Engineer: The target is 2-amino-4-hydroxy-6-hydroxymethyldihydropteridine diphosphokinase from Gammaproteobacteria.

Target sequence: MALLTLGLGSNLEPGHHIALALDALQACFGELVLSEVFESEAVGFQGGNFLNMVVAADTHLPLDDISQLIKALEARCGRQRDQQRFSSRTLDVDILTYGDLQGEHHGILLPRPEITVNAYVLWPMSQVCPDRIDPQSGHTYRALWAAYDRSKQQLWPVDFRWCGRQLLLSKTHEDPPQPE

Starting minibinder sequence: QEFLDLLMRIIRRAFRRLFKRLSRSSGGNSRARRVAKQLFEIFLAFEELYERYRRRRRRSRRSR

Backbone model:
């Protein structure tokens, strides 16, 4: 049994693709622990804003099987995309952690380095696994988010409902909620 | 319609039950892992078809 954490991202019909991903992940892994959904501005001419989130689940599946399931999910979402748009941006699913594994396993570097670098990963990670320790820094994800320089990336939580669950912690905030 | 909504709920439940059994029973047997992956891909195909149907039904009911 390992705690799997996954990062989800989309900037093409992002609400739809995030919801579809959550449906598929729940069917595979059962009960999911969910972060808020966060929005950020797209860079340059690529259109709409990104939505990102982190999910966690306990699993007995080996890492390689999980990688293959994720690839299948991404490929299906790409094939659903309108012919006028790039399919690689419809849904990204990244393996962030798998239990306590460190280093490269099946071509996957764990924990994923982007967790501590990018706000769109670190903020939702701090909501899902606030007390887990990042092995490289020795700090919890809660502490890492509290110390993160937010001027680097503009990011805010948005209203998002899935399967009757309201994911926004506060609807009155115009600025991102502070990490715990 | 309502029938397709019910059918999809049944398919999701059936997939989850079978996927759990295959995932737990795989041991060192790569056949069980291959079947589980194939089942997941078939399931994703049904989800896609169902979402297309729901989107077309919603547009039709809103007129234009």
């Amino acid at each position: 049994m390992a705690l799997l954490t996954l990062g989800l991202g989309s900037n093409l019909e992002p609400g739809h693709h995030i919801a579809l991903a959550l449906d598929a992940l729940q069917a595979c892994f059962g009960e999911l622990v969910l972060s808020e959904v966060f929005e950020s501005e797209a860079v340059g001419f690529q259109g709409g804003n990104f939505l990102n989130m982190v999910v966690a689940a306990d699993t007995h599946l080996p890492l390689d099987d999980i990688s293959q399931l994720i690839k299948a999910l991404e490929a299906r979402c790409g094939r659903q995309r309108d012919q006028q748009r790039f399919s690689s941006r419809t849904l990204d699913v990244d393996i962030l952690t798998y239990g306590d594994l460190q280093g490269e396993h099946h071509g996957i570097l764990l924990p994923r380095p982007e967790i501590t670098v990018n706000a769109y990963v670190l903020w939702p990670m701090s909501q899902v696994c606030p007390d887990r320790i990042d092995p490289q820094s020795g700090h919890t994800y809660r502490a890492l988010w509290a110390a993160y320089d937010r001027s680097k990336q503009q990011l805010w939580p948005v209203d998002f409902r899935w399967c009757g669950r309201q994911l926004l912690l506060s609807k009155t905030h115009e600025d991102p909620p502070q990490p715990e | 319609q309502e029938f397709l909504d019910l059918l999809m709920r049944i398919i999701r439940r059936a997939f989850r039950r079978l996927f759990k059994r295959l995932s737990r029973s795989s041991g060192g047997n790569s056949r069980a892992r291959r079947v589980a992956k194939q089942l997941f891909e078939i399931f994703l195909a049904f989800e896609e078809l169902y979402e297309r149907y729901r989107r077309r039904r919603r547009r039709s009911r809103r007129s234009r």

Analyst: Every structure and outcome here is a computed prediction, with no binding measured.

Engineer: The binder's Leu44 rests on target Leu73 and Arg76, and its Glu51 lies against target His16, near the like-charged Asp23. Would you expect Leu44Met with Glu51Pro to help engagement?

Analyst: No, the pair should hinder it, and the variant has no reliable placement on the target. Proline may disrupt the binder's second helix, but its effect can't be separated from the methionine's.

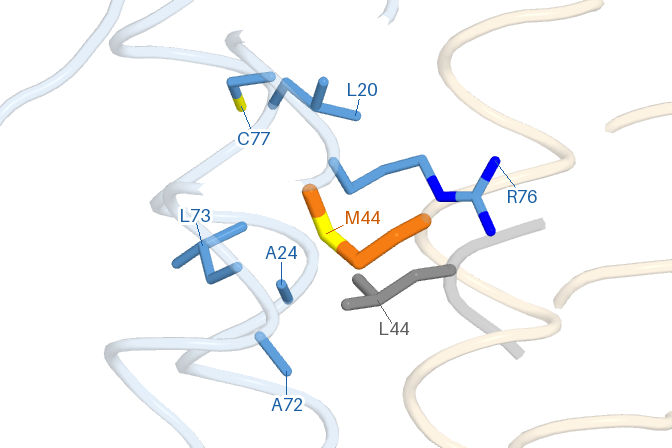
Leu44Met near target Leu73 and Arg76, with the old side chain gray, the new one orange and target residues blue. In every panel, a dashed line is a polar contact in that particular model; the text goes by what most predictions agree on, which may be fewer bonds.

Engineer: In the binder's first helix, Arg9 has no steady contact and Arg16 touches target Gly30. Would Arg9Ala with Arg16Ser hurt the grip?

Analyst: No, predicted binding holds about steady. Ser16 sits against target Ala27 and hydrogen-bonds to its backbone, perhaps making up for the arginine. The starting design stays the parent, the one each new variant is built on.

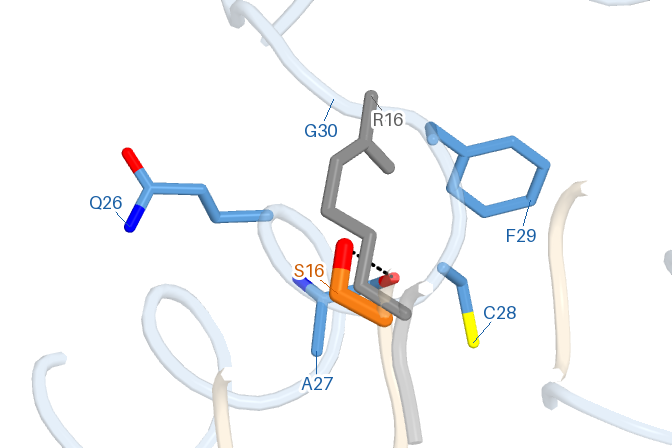
Arg16Ser beside target Gln26 through Gly30.

Engineer: Binder Glu41 touches target Ala72, binder Glu48 pairs with target Arg76 and touches Gln80, and binder Arg55 pairs with target Glu13. Any binding benefit from Glu41Met, Glu48Asn and Arg55Lys together?

Analyst: None. They are a predicted liability, and the bound arrangement becomes uncertain. Neutral asparagine cannot keep the salt bridge to Arg76, a plausible cost, though any of the substitutions could contribute.

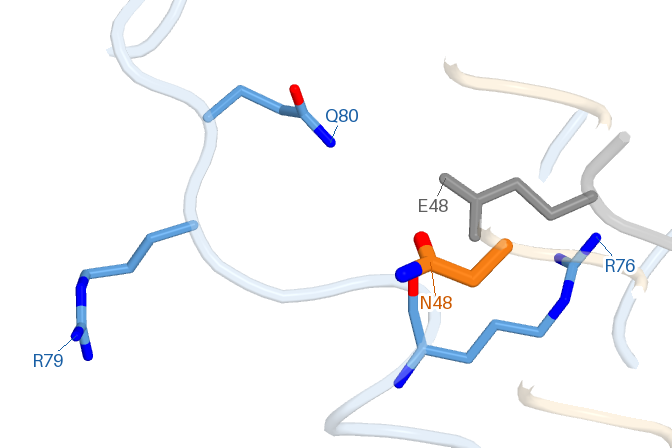
Glu48Asn with target Arg76, Arg79 and Gln80.

Engineer: I'm curious whether Leu44Arg, at the binder's contact with target Leu73 and Arg76, holds the target more firmly than the parent does.

Analyst: No, less firmly in the prediction, with no dependable docking. It probably puts a positive charge against a hydrophobic leucine and beside another arginine.

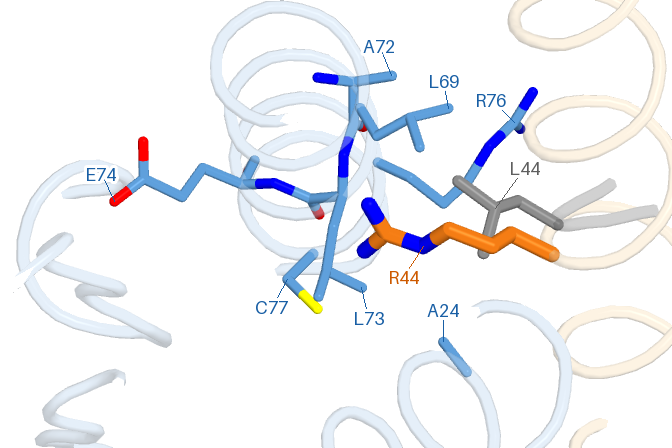
Leu44Arg among target Ala72, Leu73 and Arg76.

Engineer: The binder's Phe15 lies on target Ala27 and Cys28. Phe15Glu: keep or toss?

Analyst: Toss; predicted binding worsens, and no clear binding mode emerges. Those small, largely nonpolar residues probably offer a carboxylate nothing in return for the water it sheds.

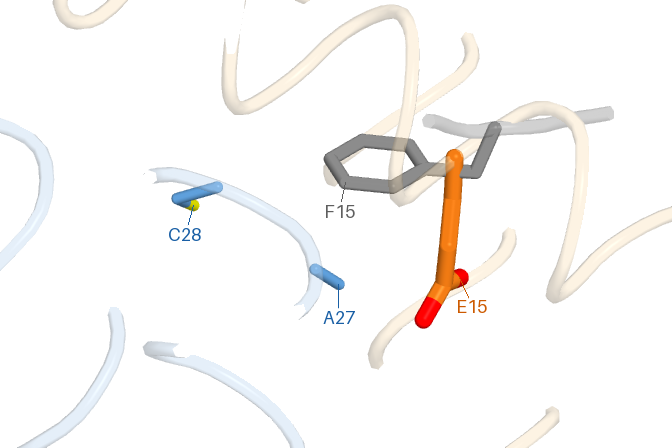
Phe15Glu next to target Ala27 and Cys28.

Engineer: Binder Arg16 touches target Gly30, while binder Phe40 nestles among target Ala24, Cys28, Leu69 and Ala72. Should Arg16Tyr with Phe40Asn help engagement?

Analyst: No, it should hinder it. The binder's position becomes doubtful. A small polar asparagine seems a poor match for that hydrophobic patch, but the tyrosine may share the blame.

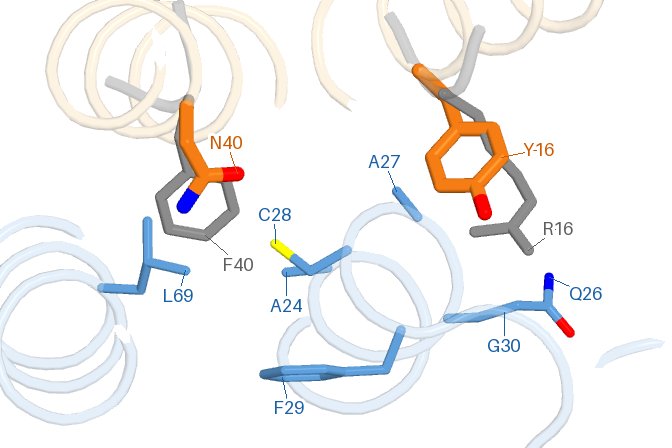
Arg16Tyr and Phe40Asn with target Ala24, Cys28, Gly30 and Leu69.

Engineer: Binder Phe15 covers target Ala27 and Cys28, binder Glu47 sits near target Asp23, and binder Arg55 pairs with target Glu13. Would Phe15Leu, Glu47Arg and Arg55Phe hurt the grip?

Analyst: No, binding should be about the same, so the parent stays. Arg47 forms a salt bridge with Asp23 and touches target Leu20. Binder Ser23 gains a hydrogen bond to target His60, and binder Phe43 reaches target Ala24. However, Leu15 keeps only Ala27, and Phe55 has no steady partner, so gains and losses may cancel.

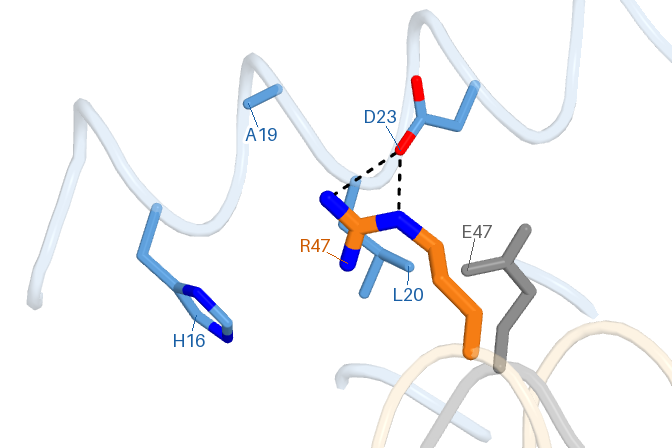
Glu47Arg facing target Leu20 and Asp23.

Engineer: Neither Phe3 nor Arg31 of the binder touches the target steadily. Any benefit from Phe3Pro with Arg31Glu?

Analyst: Yes, a predicted benefit, and this variant becomes the parent. Neither new residue makes a steady contact, so the contacts don't explain it. Proline and glutamate can both suit the start of a helix, so the effect may lie in the binder's own fold.

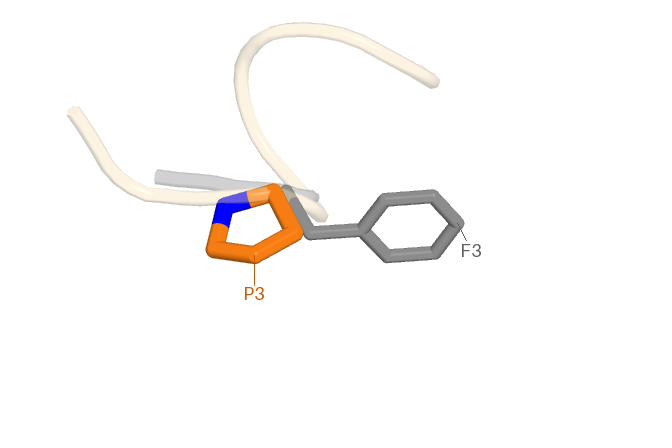
Phe3Pro, with no target residue close enough to show.

Engineer: Binder Arg55 has its salt bridge to target Glu13. Does Arg55Thr leave the target more firmly bound?

Analyst: No, about as firmly by prediction, and it isn't carried forward. Thr55 has no steady contact, and binder Arg33 stops packing against target Asp65. The Glu13 bridge looks dispensable, perhaps because water competes with it at the interface's edge.

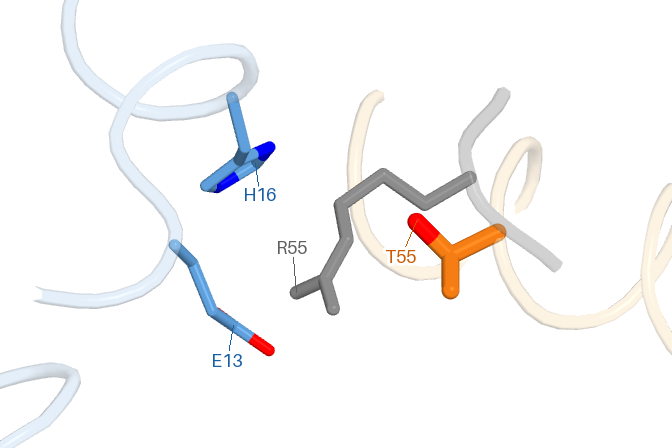
Arg55Thr near target Glu13 and His16.

Engineer: Binder Phe40 sits among target Ala24, Cys28, Leu69 and Ala72. Phe40Leu: keep or toss?

Analyst: Toss; predicted binding worsens sharply, leaving no trustworthy placement. Leucine is still hydrophobic, but with this parent's surrounding side chains it probably fills too little space.

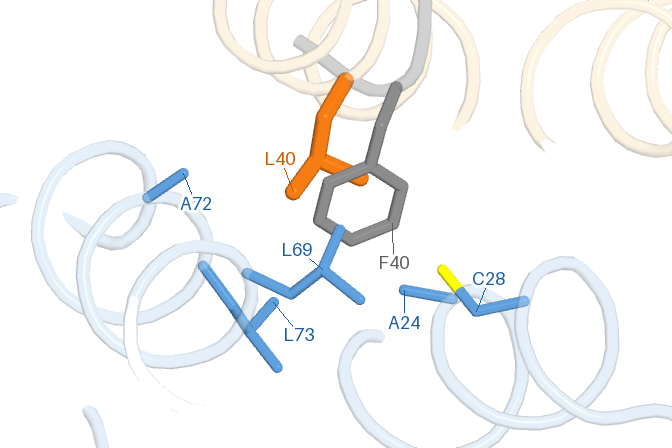
Phe40Leu amid target Ala24, Cys28, Leu69 and Ala72.

Engineer: Binder Phe19 contacts target Cys28, Leu61 and Leu69. Would you expect Phe19Leu to help?

Analyst: No, it should hinder engagement greatly. The model can't settle on a complex. The ring's breadth may be needed to span those residues.

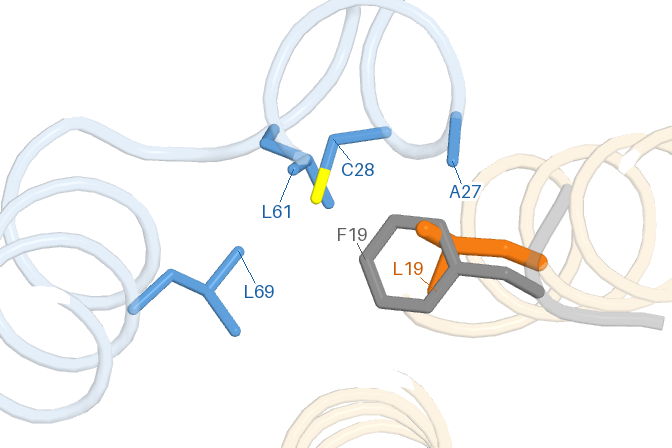
Phe19Leu with target Cys28, Leu61 and Leu69.

Engineer: In this parent, Leu44 lies against target Ala72, Leu73 and Arg76. Would Leu44Asp hurt the grip?

Analyst: Yes, it is expected to weaken binding severely, and no convincing docking remains. Aspartate might seem a partner for Arg76, but both charges fare badly here, suggesting that nonpolar packing matters more. The methionine variant also loses, though its proline clouds that comparison.

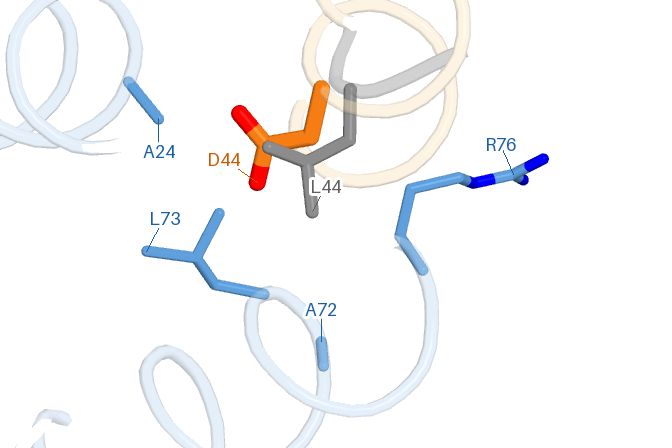
Leu44Asp beside target Ala72, Leu73 and Arg76.

Engineer: Binder Ala36 has no steady contact, binder Lys37 grazes target Gln68 and Leu69, and binder Phe40 fills the patch around target Cys28 and Leu69. Any benefit from Ala36Leu, Lys37Leu and Phe40Leu together?

Analyst: Yes, a predicted benefit, making this the parent. Leu36 brushes target Leu61 and Leu69, Leu37 settles on Gln68 and Leu69, and Leu40 keeps only Leu69. The first helix's contacts shift too: binder Arg16 hydrogen-bonds to the backbone of target Ala27, and binder Ser23 meets Leu61. Binder Phe19 trades Leu61 and Leu69 for Ala27, which binder Phe15 leaves.

Since Phe40Leu alone is so damaging, one or both neighboring leucines apparently compensate, probably by spreading hydrophobic packing around Leu69.

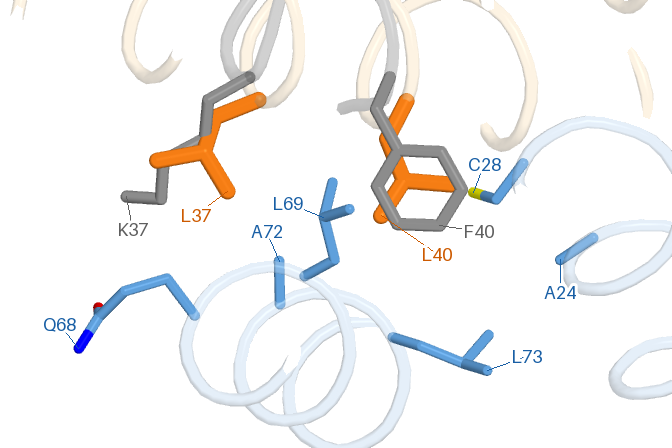
Phe40Leu and Lys37Leu with target Cys28, Gln68, Leu69 and Ala72.

Engineer: Binder Arg16 now hydrogen-bonds to the backbone of target Ala27 and Cys28 and lies along Ala27, Phe29 and Gly30. Binder Ser23 touches target Leu61. I'm curious whether Arg16Lys with Ser23Lys gives a firmer hold.

Analyst: No, a far weaker one in the prediction, with the placement unresolved. Lysine may fail to reproduce arginine's hydrogen bonds, or may crowd Leu61 where serine fits. An earlier parent tolerates serine at 16, so I wouldn't assume that losing arginine is the cause.

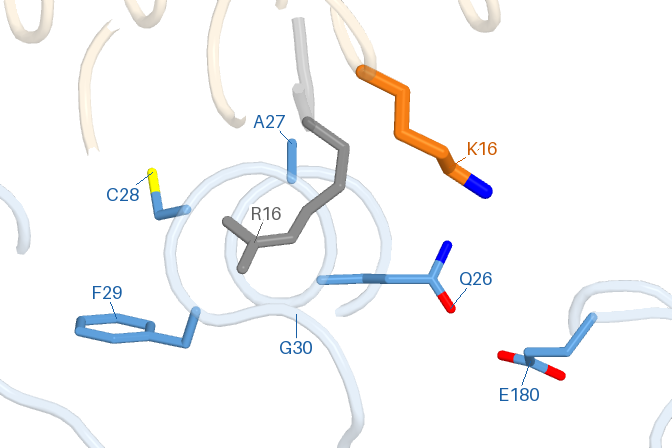
Arg16Lys alongside target Ala27, Cys28, Phe29 and Gly30.

Engineer: Binder Glu47 touches target Leu20 and sits near the like-charged Asp23. Glu47Leu: keep or toss?

Analyst: Toss; modelled binding is much worse, and no reliable complex forms. The contacts don't explain this, since removing a repulsion ought to help. With arginine tolerated in an earlier combination, the position may prefer a long side chain with a water-friendly tip.

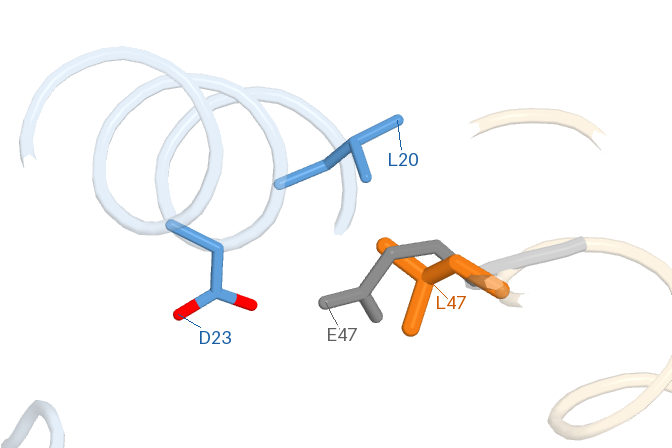
Glu47Leu near target Leu20 and Asp23.

Engineer: Binder Ala45 only skims target Arg76. Would you expect Ala45Asp to help engagement?

Analyst: Yes, it should help, and the variant becomes the parent. Asp45 forms a salt bridge with Arg76. Binder Glu41 gains a backbone hydrogen bond to that arginine, and binder Arg55 pairs with target Glu13 again. Unlike aspartate at 44, this one likely adds a complementary charge without sacrificing hydrophobic packing.

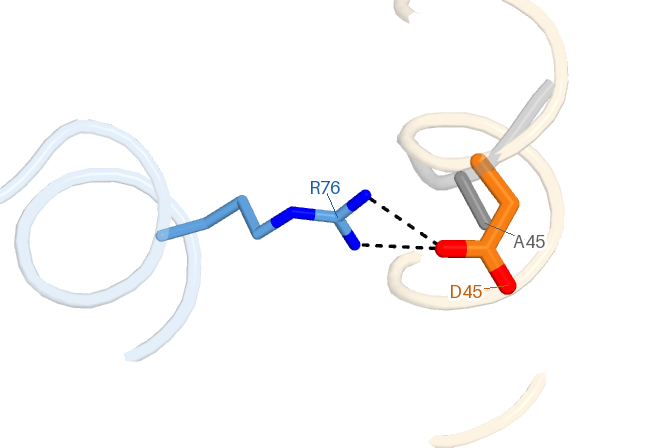
Ala45Asp with target Arg76.

Engineer: Binder Arg61 has no steady target contact. Would Arg61Ala hurt the grip?

Analyst: No, predicted binding holds steady, and the parent is retained. Ala61 makes no steady contact either, probably because this end of the helix lies outside the interface.

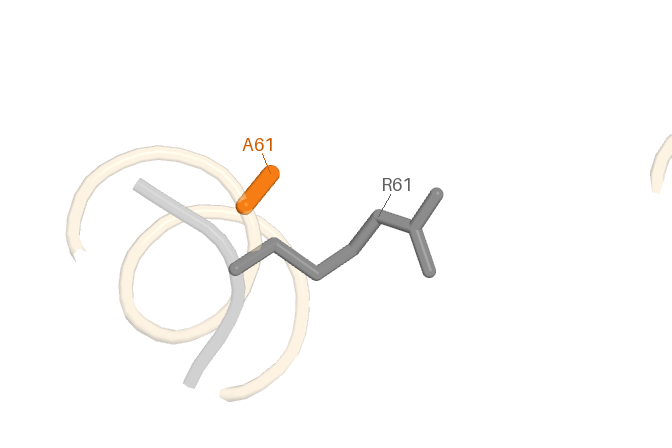
Arg61Ala, with no target residue near enough to draw.

Engineer: Which design comes out best overall?

Analyst: The one carrying Phe3Pro, Arg31Glu, Ala36Leu, Lys37Leu, Phe40Leu and Ala45Asp. It is predicted to be far better than the start, with a confidently modelled interface.

Its sequence: QEPLDLLMRIIRRAFRRLFKRLSRSSGGNSEARRVLLQLLEIFLDFEELYERYRRRRRRSRRSR

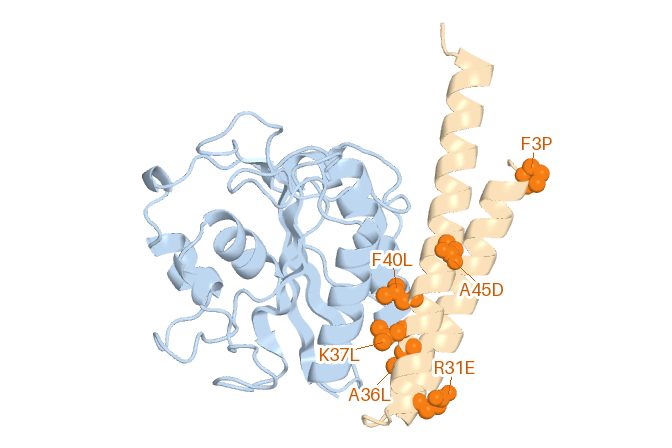
The whole final complex, with the target pale blue, the binder pale orange and side chains that differ from the start as orange spheres.

Engineer: What does this target want from a binder?

Analyst: The predictions favor a hydrophobic center. Binder Phe19 and Phe43 cover the target's Ala24, Ala27 and Cys28, while binder Leu44 meets target Leu20, Leu73 and Arg76. Target Leu69 is served by phenylalanine at binder position 40 or, better, by leucines at 36, 37 and 40 together.

Around that center, they favor polar partners: acidic side chains at binder positions 41, 45 and 48 for target Arg76, and binder Arg16 for the backbone of target Ala27 and Cys28. Binder Arg12 pairs with target Asp23, and binder Arg33 with target Asp64 and Asp65, though no variant tests either. The binder's arginines at 55 and 61 appear optional.

They disfavor charge at binder position 44, glutamate at 15, leucine at 19 or 47, and shrinking Phe40 without added bulk nearby. Proline at 51 and lysines at 16 and 23 are also suspect, although those appear only in combinations.